Side-chain changes in a minibinder for a DNA polymerase III gamma subunit domain-containing protein

The target is a DNA polymerase III gamma subunit domain-containing protein from a Candidatus Nealsonbacteria bacterium. Its sequence, which may represent a single domain, is: MELVSKFCDFLCQKKASEAINFLNEITEKGSDLQEFAKILINYLRQALILRLSGLSAKEAENPLITGLTKEEFQKLEKQAFAFTEGELRNILNLFLEAENKMKYSPIPQLPLELAIIESCGIT

The starting design, a minibinder of 68 residues, is: SAAAIERIYLRLLSKYVKMYPRRIQRAKDAGDDDSEERVKELTEQLIEVASMILTPLARHRARVRAAQ

Predicted starting complex, target first:
């Protein structure tokens, strides 16, 4: 969760190079990229649900988003509202496609790096 | 920026494509029964990796031209 949340900060700020460097660092430290991609996709899905529901951290528990502490939910909310709904939907789709491509890529981290570039360059 | 995005794609291209000439030469130098198959496989991987990067780069360049 902490790694994915920090990674999403780079996406929010459109810092593609920094996000790619972060990905390289966690890979060098032995992190499981498949697991990272799964957690990232779930995090982005929750952000999109929050964006669509219109609920905020000040409201009662969002029944569609579970498994987060209050502090984690507030961070997720802040990040989710850094994007438009359309941007967030596009970013989620980019990382879903990247996860699928990781299964067959000669270089497993390359699909994630390409998704980072596109998510930061969405026009 | 559009230039910054292009530079990132070119950096990935350089990083990952440059891995393959040495790997292919090493497979050729091994000279055993599996060498020809390994060379073919590595060549296919090189083409796939290059295509994975060059396709979105070409799309990016087209978008930049259309906005000018």
């Amino acid at each position: 969760m902490e790694l994915v949340s920090k990674f999403c900060d780079f996406l929010c700020q459109k810092k593609a190079s920094e996000a790619i460097n972060f990905l390289n660092e966690i890979t060098e430290k032995g992190s499981d990229l498949q697991e990272f991609a799964k957690i990232l996709i779930n995090y982005l899905r929750q952000a999109l649900i929050l964006r669509l529901s219109g609920l905020s951290a000040k409201e009662a528990e969002n029944p569609l988003i579970t498994g987060l502490t209050k502090e984690e939910f507030q961070k997720l909310e802040k990040q989710a509202f850094a994007f438009t709904e359309g941007e967030l939907r596009n970013i989620l789709n980019l990382f879903l496609e990247a996860e699928n491509k990781m299964k067959y890529s000669p270089i497993p981290q390359l699909p994630l790096e390409l998704a980072i570039i596109e998510s930061c360059g969405i026009t | 920026s559009a230039a910054a995005i292009e530079r990132i794609y070119l950096r990935l291209l350089s990083k990952y494509v440059k891995m393959y000439p040495r790997r292919i030469q090493r497979a050729k130098d091994a000279g055993d029964d599996d060498s020809e198959e390994r060379v073919k496989e590595l060549t296919e991987q090189l083409i796939e990796v290059a295509s994975m990067i060059l396709t979105p780069l070409a799309r990016h360049r087209a978008r930049v031209r259309a906005a000018q």

The site centers on a hydrophobic helical surface formed by target Leu110, Pro111, Leu114 and Ile117, extended by Pro106 and Ile107 in the adjoining loop. Target Ser17, Gln109, Glu113 and Glu118 offer polar partners. The binder meets this surface with two helices, the first presenting Ile8, Tyr9, Arg11, Leu12 and Tyr16, and the second Gln45, Glu48, Val49, Met52, Ile53 and Arg59.

Each round alters the best design so far, called the working design, and is compared with it. All structures and outcomes described here are computed predictions, untested by experiment.

Round 1 makes the change Arg59Lys, and predicted binding is essentially unchanged. Binder Arg59 forms a salt bridge with target Glu118, whereas the shorter lysine, despite its positive charge, finds no lasting partner. This particular bridge therefore seems to contribute little. The starting sequence remains the working design.

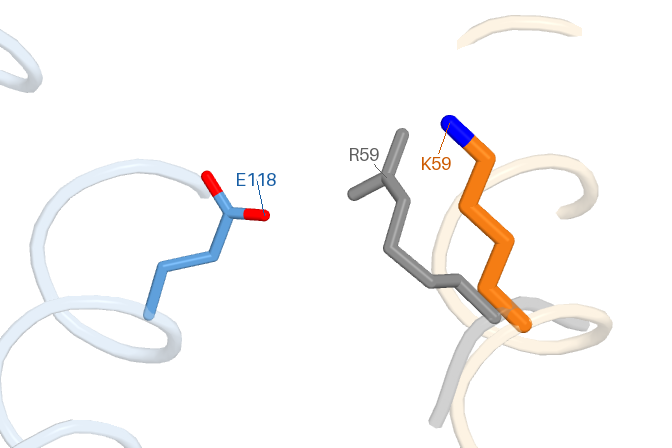
Arg59Lys is shown beside target Glu118, with the old side chain in gray, the new one in orange and the target in blue. These views use one predicted model apiece and draw its polar contacts as dashes; the text follows the consensus of the predictions, so the two can differ.

Round 2 tries Arg11Ile/Lys15Arg/Tyr20His/Val49Glu, which is expected to reduce affinity greatly. The variant cannot be placed reliably on the target, so only the old contacts offer clues. Binder Arg11 hydrogen-bonds to target Ser17 and binder Val49 rests on target Pro106 and Ile107, while binder Lys15 and Tyr20 only graze the site. A carboxylate against the nonpolar loop is a plausible cause, but its effect cannot be separated from the others. The changes are discarded.

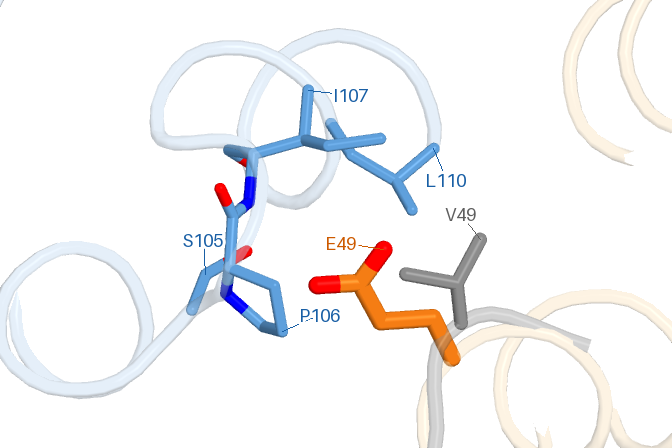
Val49Glu is shown near target Ser105, Pro106, Ile107 and Leu110, with the variant superimposed on the earlier pose.

In round 3, Lys15Trp/Tyr16Phe/Pro56Asp/Arg59Phe gives a much poorer predicted binder, again without a dependable binding pose. Binder Tyr16 ordinarily lies against target Ile107, Leu110 and Glu113 and hydrogen-bonds to Gln109 and Glu113. Phenylalanine keeps the ring but lacks the hydroxyl. The variant also adds bulk at position 15, puts a charge near target Leu114 and removes the partner of target Glu118. Any of these could contribute, and none is kept.

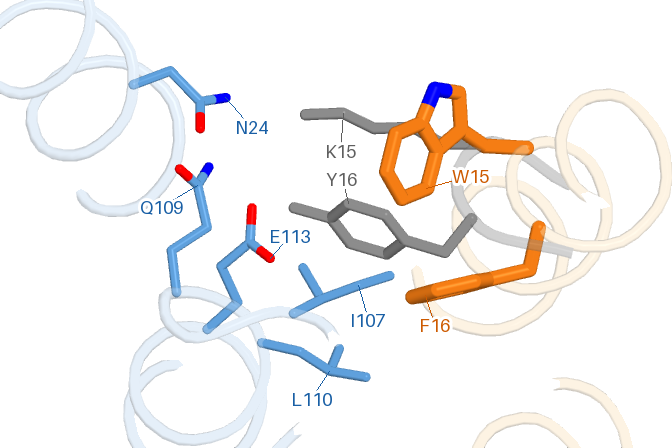
Tyr16Phe and Lys15Trp are overlaid on the earlier pose, with target Asn24, Ile107, Gln109, Leu110 and Glu113.

Round 4 introduces Glu48Ile, and predicted binding is greatly improved. Both side chains reach from the second helix to target Pro106, and binder Met52 now also meets target Ser105. The likely explanation is that proline's nonpolar ring is better matched by a branched hydrocarbon than by a carboxylate, which is costly to withdraw from water. Glu48Ile enters the working design.

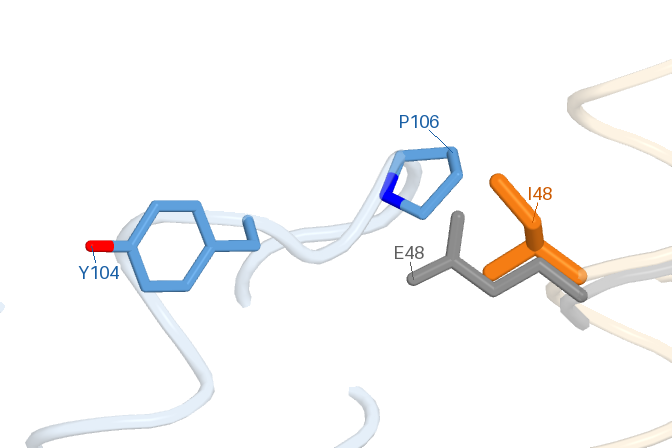
Glu48Ile is shown with target Tyr104 and Pro106.

Round 5 combines Tyr16Ile/Ile48Val/Val49Ile/Arg59Gln and is predicted to be very harmful. Binder Ile16 only brushes target Ile107, losing the tyrosine's packing and hydrogen bonds. The shorter Val48 no longer holds target Pro106, Gln59 gives up the salt bridge, and Met52 leaves target Ser105. Binder Ile49 preserves the valine's loop contacts, so the losses at positions 16 and 48 are the likelier causes. The working design stands.

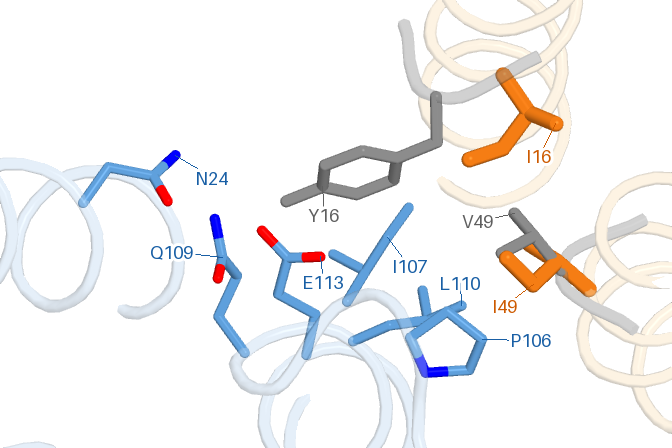
Tyr16Ile and Val49Ile appear among target Asn24, Pro106, Ile107, Gln109, Leu110 and Glu113.

Round 6 makes Tyr16Asn alone, and predicted binding is sharply reduced. Asparagine still touches target Ile107, but loses the packing against Leu110 and Glu113 and the hydrogen bonds to Gln109 and Glu113. A new salt bridge from binder Lys15 to target Glu113 does not compensate. A polar group is apparently insufficient without the reach and broad surface of the ring, and Tyr16 stays.

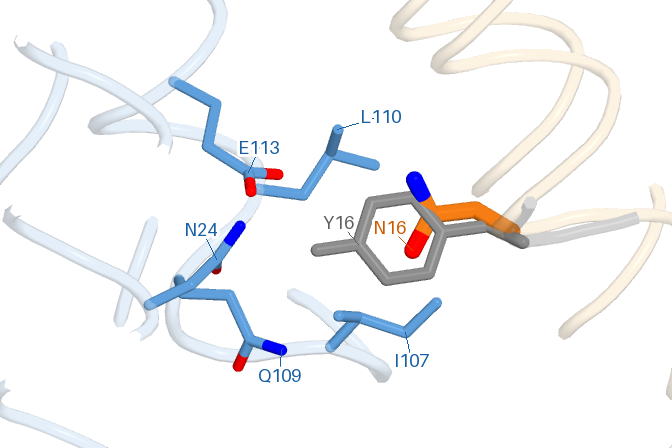
Tyr16Asn is shown with target Asn24, Ile107, Gln109, Leu110 and Glu113.

Round 7 applies Ile8Val/Ser14Ala/Asp33Gly/Pro56Ala, which is expected to enhance affinity. Binder Val8 keeps the contact with target Ile117, Ala56 skims target Leu114 as the proline did, and positions 14 and 33 stay off the interface. Elsewhere, binder Ile5 gains target Cys120 and Gly121, and binder Leu12 gains target Leu110. In exchange, Tyr16 loses its hydrogen bond to target Gln109, and Met52 its contact with target Ser105. Alanine favors a helix more than serine or proline does, so steadier helices may be responsible, although no single change can be credited. All four are carried forward.

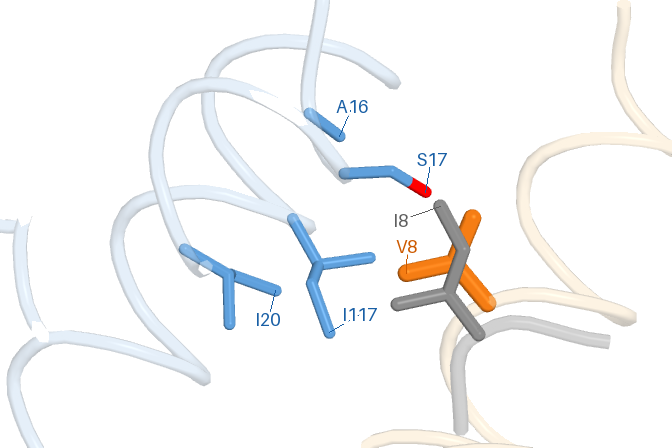
Ile8Val is shown with target Ala16, Ser17, Ile20 and Ile117.

In round 8, Tyr20Met/Val49Ile/Met52Val/Arg63Asn makes a far poorer predicted binder. Binder Met52 stretches across target Leu110, Pro111 and Leu114, whereas valine reaches only Leu110. Binder Arg63, which in the working design pairs with target Glu118 and leans on Ile122, becomes an asparagine that does neither. Target Pro106 also loses binder residues 48 and 49, along with the light touch of Tyr20. This widespread loss of packing probably explains the result, and the set is rejected.

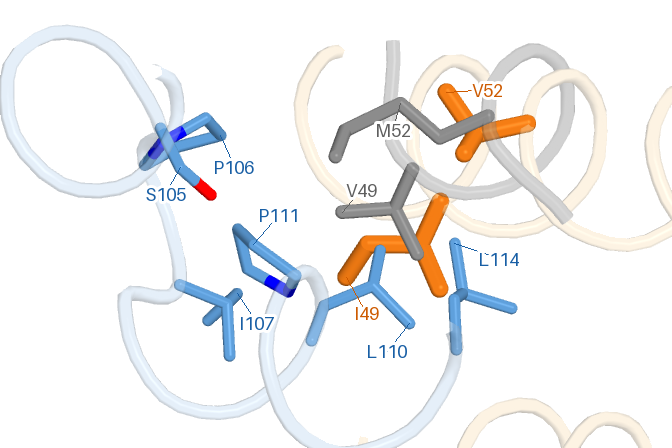
Met52Val and Val49Ile appear with target Ser105, Pro106, Ile107, Leu110, Pro111 and Leu114.

Round 9 tests Arg7Ala/Val8Ile/Asp32Gly/Gly33Asp and leaves predicted binding about the same. Binder positions 7, 32 and 33 have no stable contact with the target, and either side chain at position 8 covers target Ile117. Binder Lys15 loses its salt bridge to target Glu113, while Met52 regains target Ser105. Because two changes from round 7 are reversed without evident cost, that gain may owe more to the alanines at 14 and 56. The working design is retained.

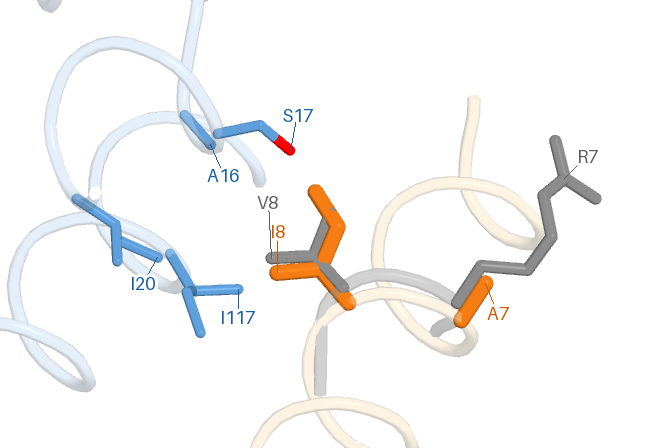
Val8Ile and Arg7Ala are shown with target Ala16, Ser17, Ile20 and Ile117.

Round 10, Leu12Trp/Lys15Glu/Met52His/Ile53Pro, is predicted to be severely harmful, and no trustworthy pose emerges. Binder Leu12, Met52 and Ile53 normally converge on target Leu110, while Lys15 pairs with target Glu113. Tryptophan may crowd this core, histidine makes it more polar, glutamate could repel Glu113, and proline can distort the second helix. The damage cannot be apportioned, and all four changes are dropped.

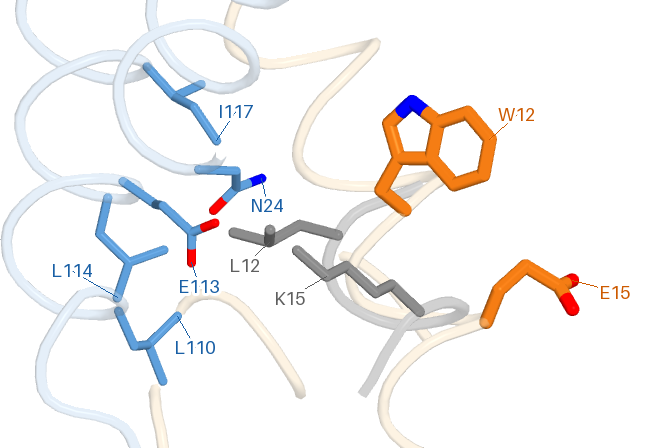
Leu12Trp and Lys15Glu are superimposed on the earlier pose beside target Asn24, Leu110, Glu113, Leu114 and Ile117.

Round 11 substitutes Ile5Met, which is expected to reduce affinity. Methionine keeps the contacts with target Cys120 and Gly121 and adds Ala16 and Ile117. Among other shifts, binder Leu12 moves from target Leu110 to Ile117, and Lys15 loses its salt bridge. The contacts do not clearly explain the decline, though ordering a more flexible side chain may carry a cost. Touching more residues need not make a better design, and Ile5 is kept.

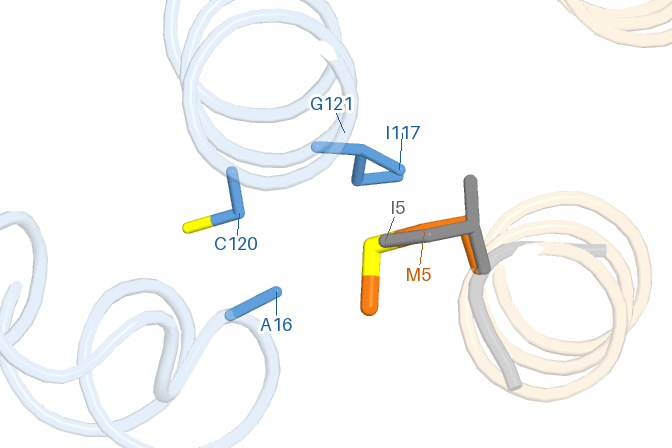
Ile5Met is shown with target Ala16, Ile117, Cys120 and Gly121.

In round 12, Lys18Pro is predicted to be harmless. Neither residue engages the target, and the rearrangements elsewhere include a restored hydrogen bond from binder Tyr16 to target Gln109. Proline often disrupts a helix, but the model appears to tolerate it at this point in the first one. With no clear gain, the change is not adopted.

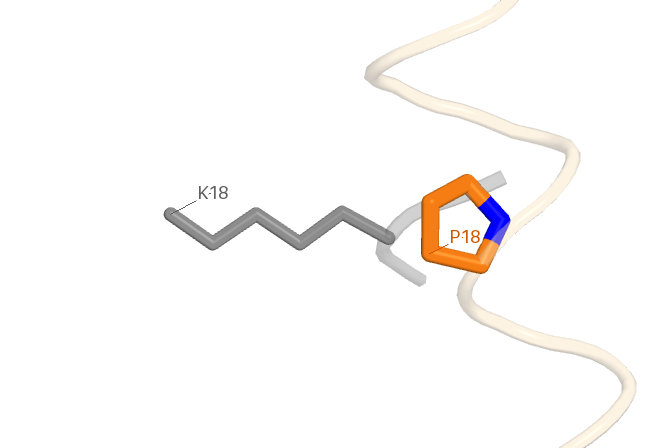
Lys18Pro is shown with no target residue near enough to draw.

Round 13 makes Pro21Glu, and predicted binding is reduced. This position in the first helix has no lasting target contact before or after, so the interface offers no explanation. The proline may help set the local backbone shape, and it stays in the working design.

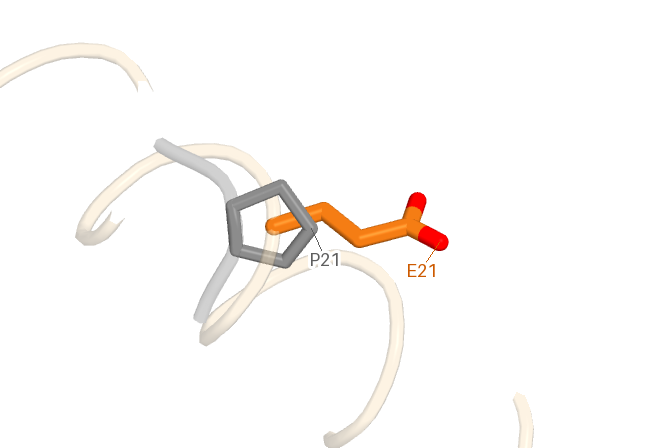
Pro21Glu appears alone, as no target residue lies close by.

Round 14 introduces Ile47Arg, with little effect on predicted affinity. Unlike its neighbor Ile48, binder residue 47 does not engage the target in either form, which probably explains why a charge is accepted. Binder Leu12 picks up target Leu114 without evident benefit, and the working design is left as it is.

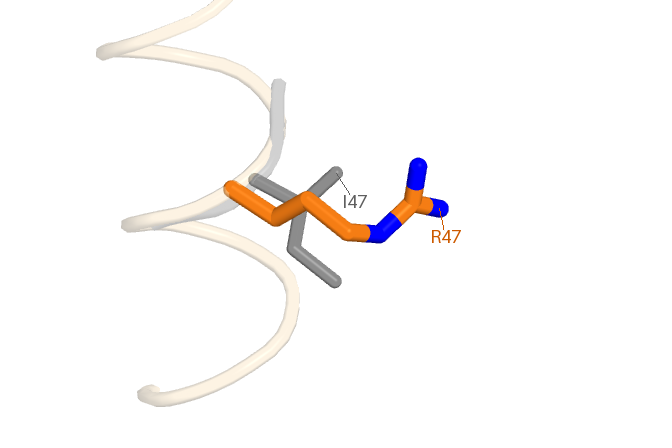
Ile47Arg is shown without target residues, none being within range.

Round 15 tries Tyr16Glu and yields a much poorer predicted binder whose position on the target is uncertain. The ring that covered target Ile107, Leu110 and Glu113 is gone, as is the hydroxyl that bonded to Glu113. Repulsion from Glu113 may add to the harm, but neutral asparagine also fared badly, so loss of the tyrosine is probably the shared cause. The change is discarded.

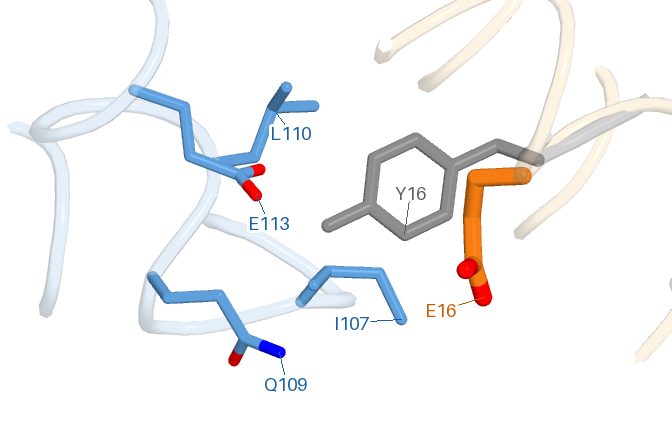
Tyr16Glu is overlaid on the earlier pose with target Ile107, Gln109, Leu110 and Glu113.

In round 16, Val8Gly/Tyr9Asn/Lys15Ala/Tyr20Ile is expected to reduce affinity substantially, and no convincing complex is modelled. The changes remove the side chains at binder positions 8 and 9 that cover target Ile117 and Leu114, the lysine that pairs with target Glu113, and a tyrosine at the edge of the target loop. Lost hydrophobic cover is a reasonable explanation, perhaps compounded by glycine loosening the helix. None of the changes is retained.

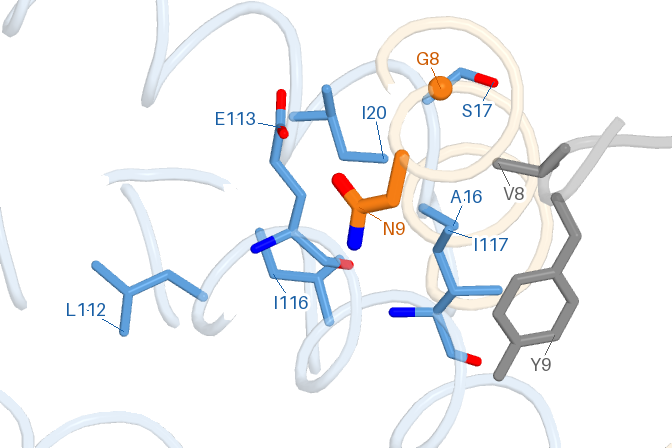
Tyr9Asn and Val8Gly are superimposed on the earlier pose with target Ala16, Ser17, Ile20, Leu112, Glu113, Ile116 and Ile117.

The best design overall is that of round 7, carrying Ile8Val/Ser14Ala/Asp33Gly/Glu48Ile/Pro56Ala. It is a far better predicted binder than the starting design, and its interface is modelled with confidence. Its sequence is: SAAAIERVYLRLLAKYVKMYPRRIQRAKDAGDGDSEERVKELTEQLIIVASMILTALARHRARVRAAQ

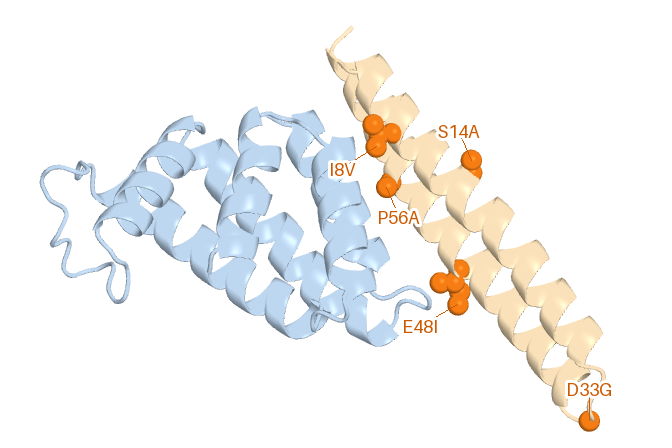
The whole final complex has the target in pale blue and the binder in pale orange, with side chains that differ from the start as orange spheres.

Against this target, the predictions favor a continuous hydrophobic face spread over two helices. The clearest preferences are for tyrosine at binder position 16, where it covers target Ile107 and Leu110 and hydrogen-bonds to Glu113, and for nonpolar isoleucine at position 48, against target Pro106. Isoleucine is also preferred to methionine at position 5, beside target Cys120 and Gly121. Evidence from combined changes supports valine or isoleucine at 8, together with Tyr9, Leu12, Val49, Met52 and Ile53, to cover the target surface from Pro106 to Ile117.

At the rim, binder Lys15 and Arg63 complement target Glu113 and Glu118, although individual salt bridges appear less important than packing. Binder Arg59, which ends up near the like charge of target Lys101, seems less critical. Away from the interface the predictions allow more freedom, but they favor keeping Pro21 and possibly the alanines at 14 and 56. They disfavor small or acidic replacements for Tyr16, and combinations that shorten the core side chains or put charge or proline into the hydrophobic face.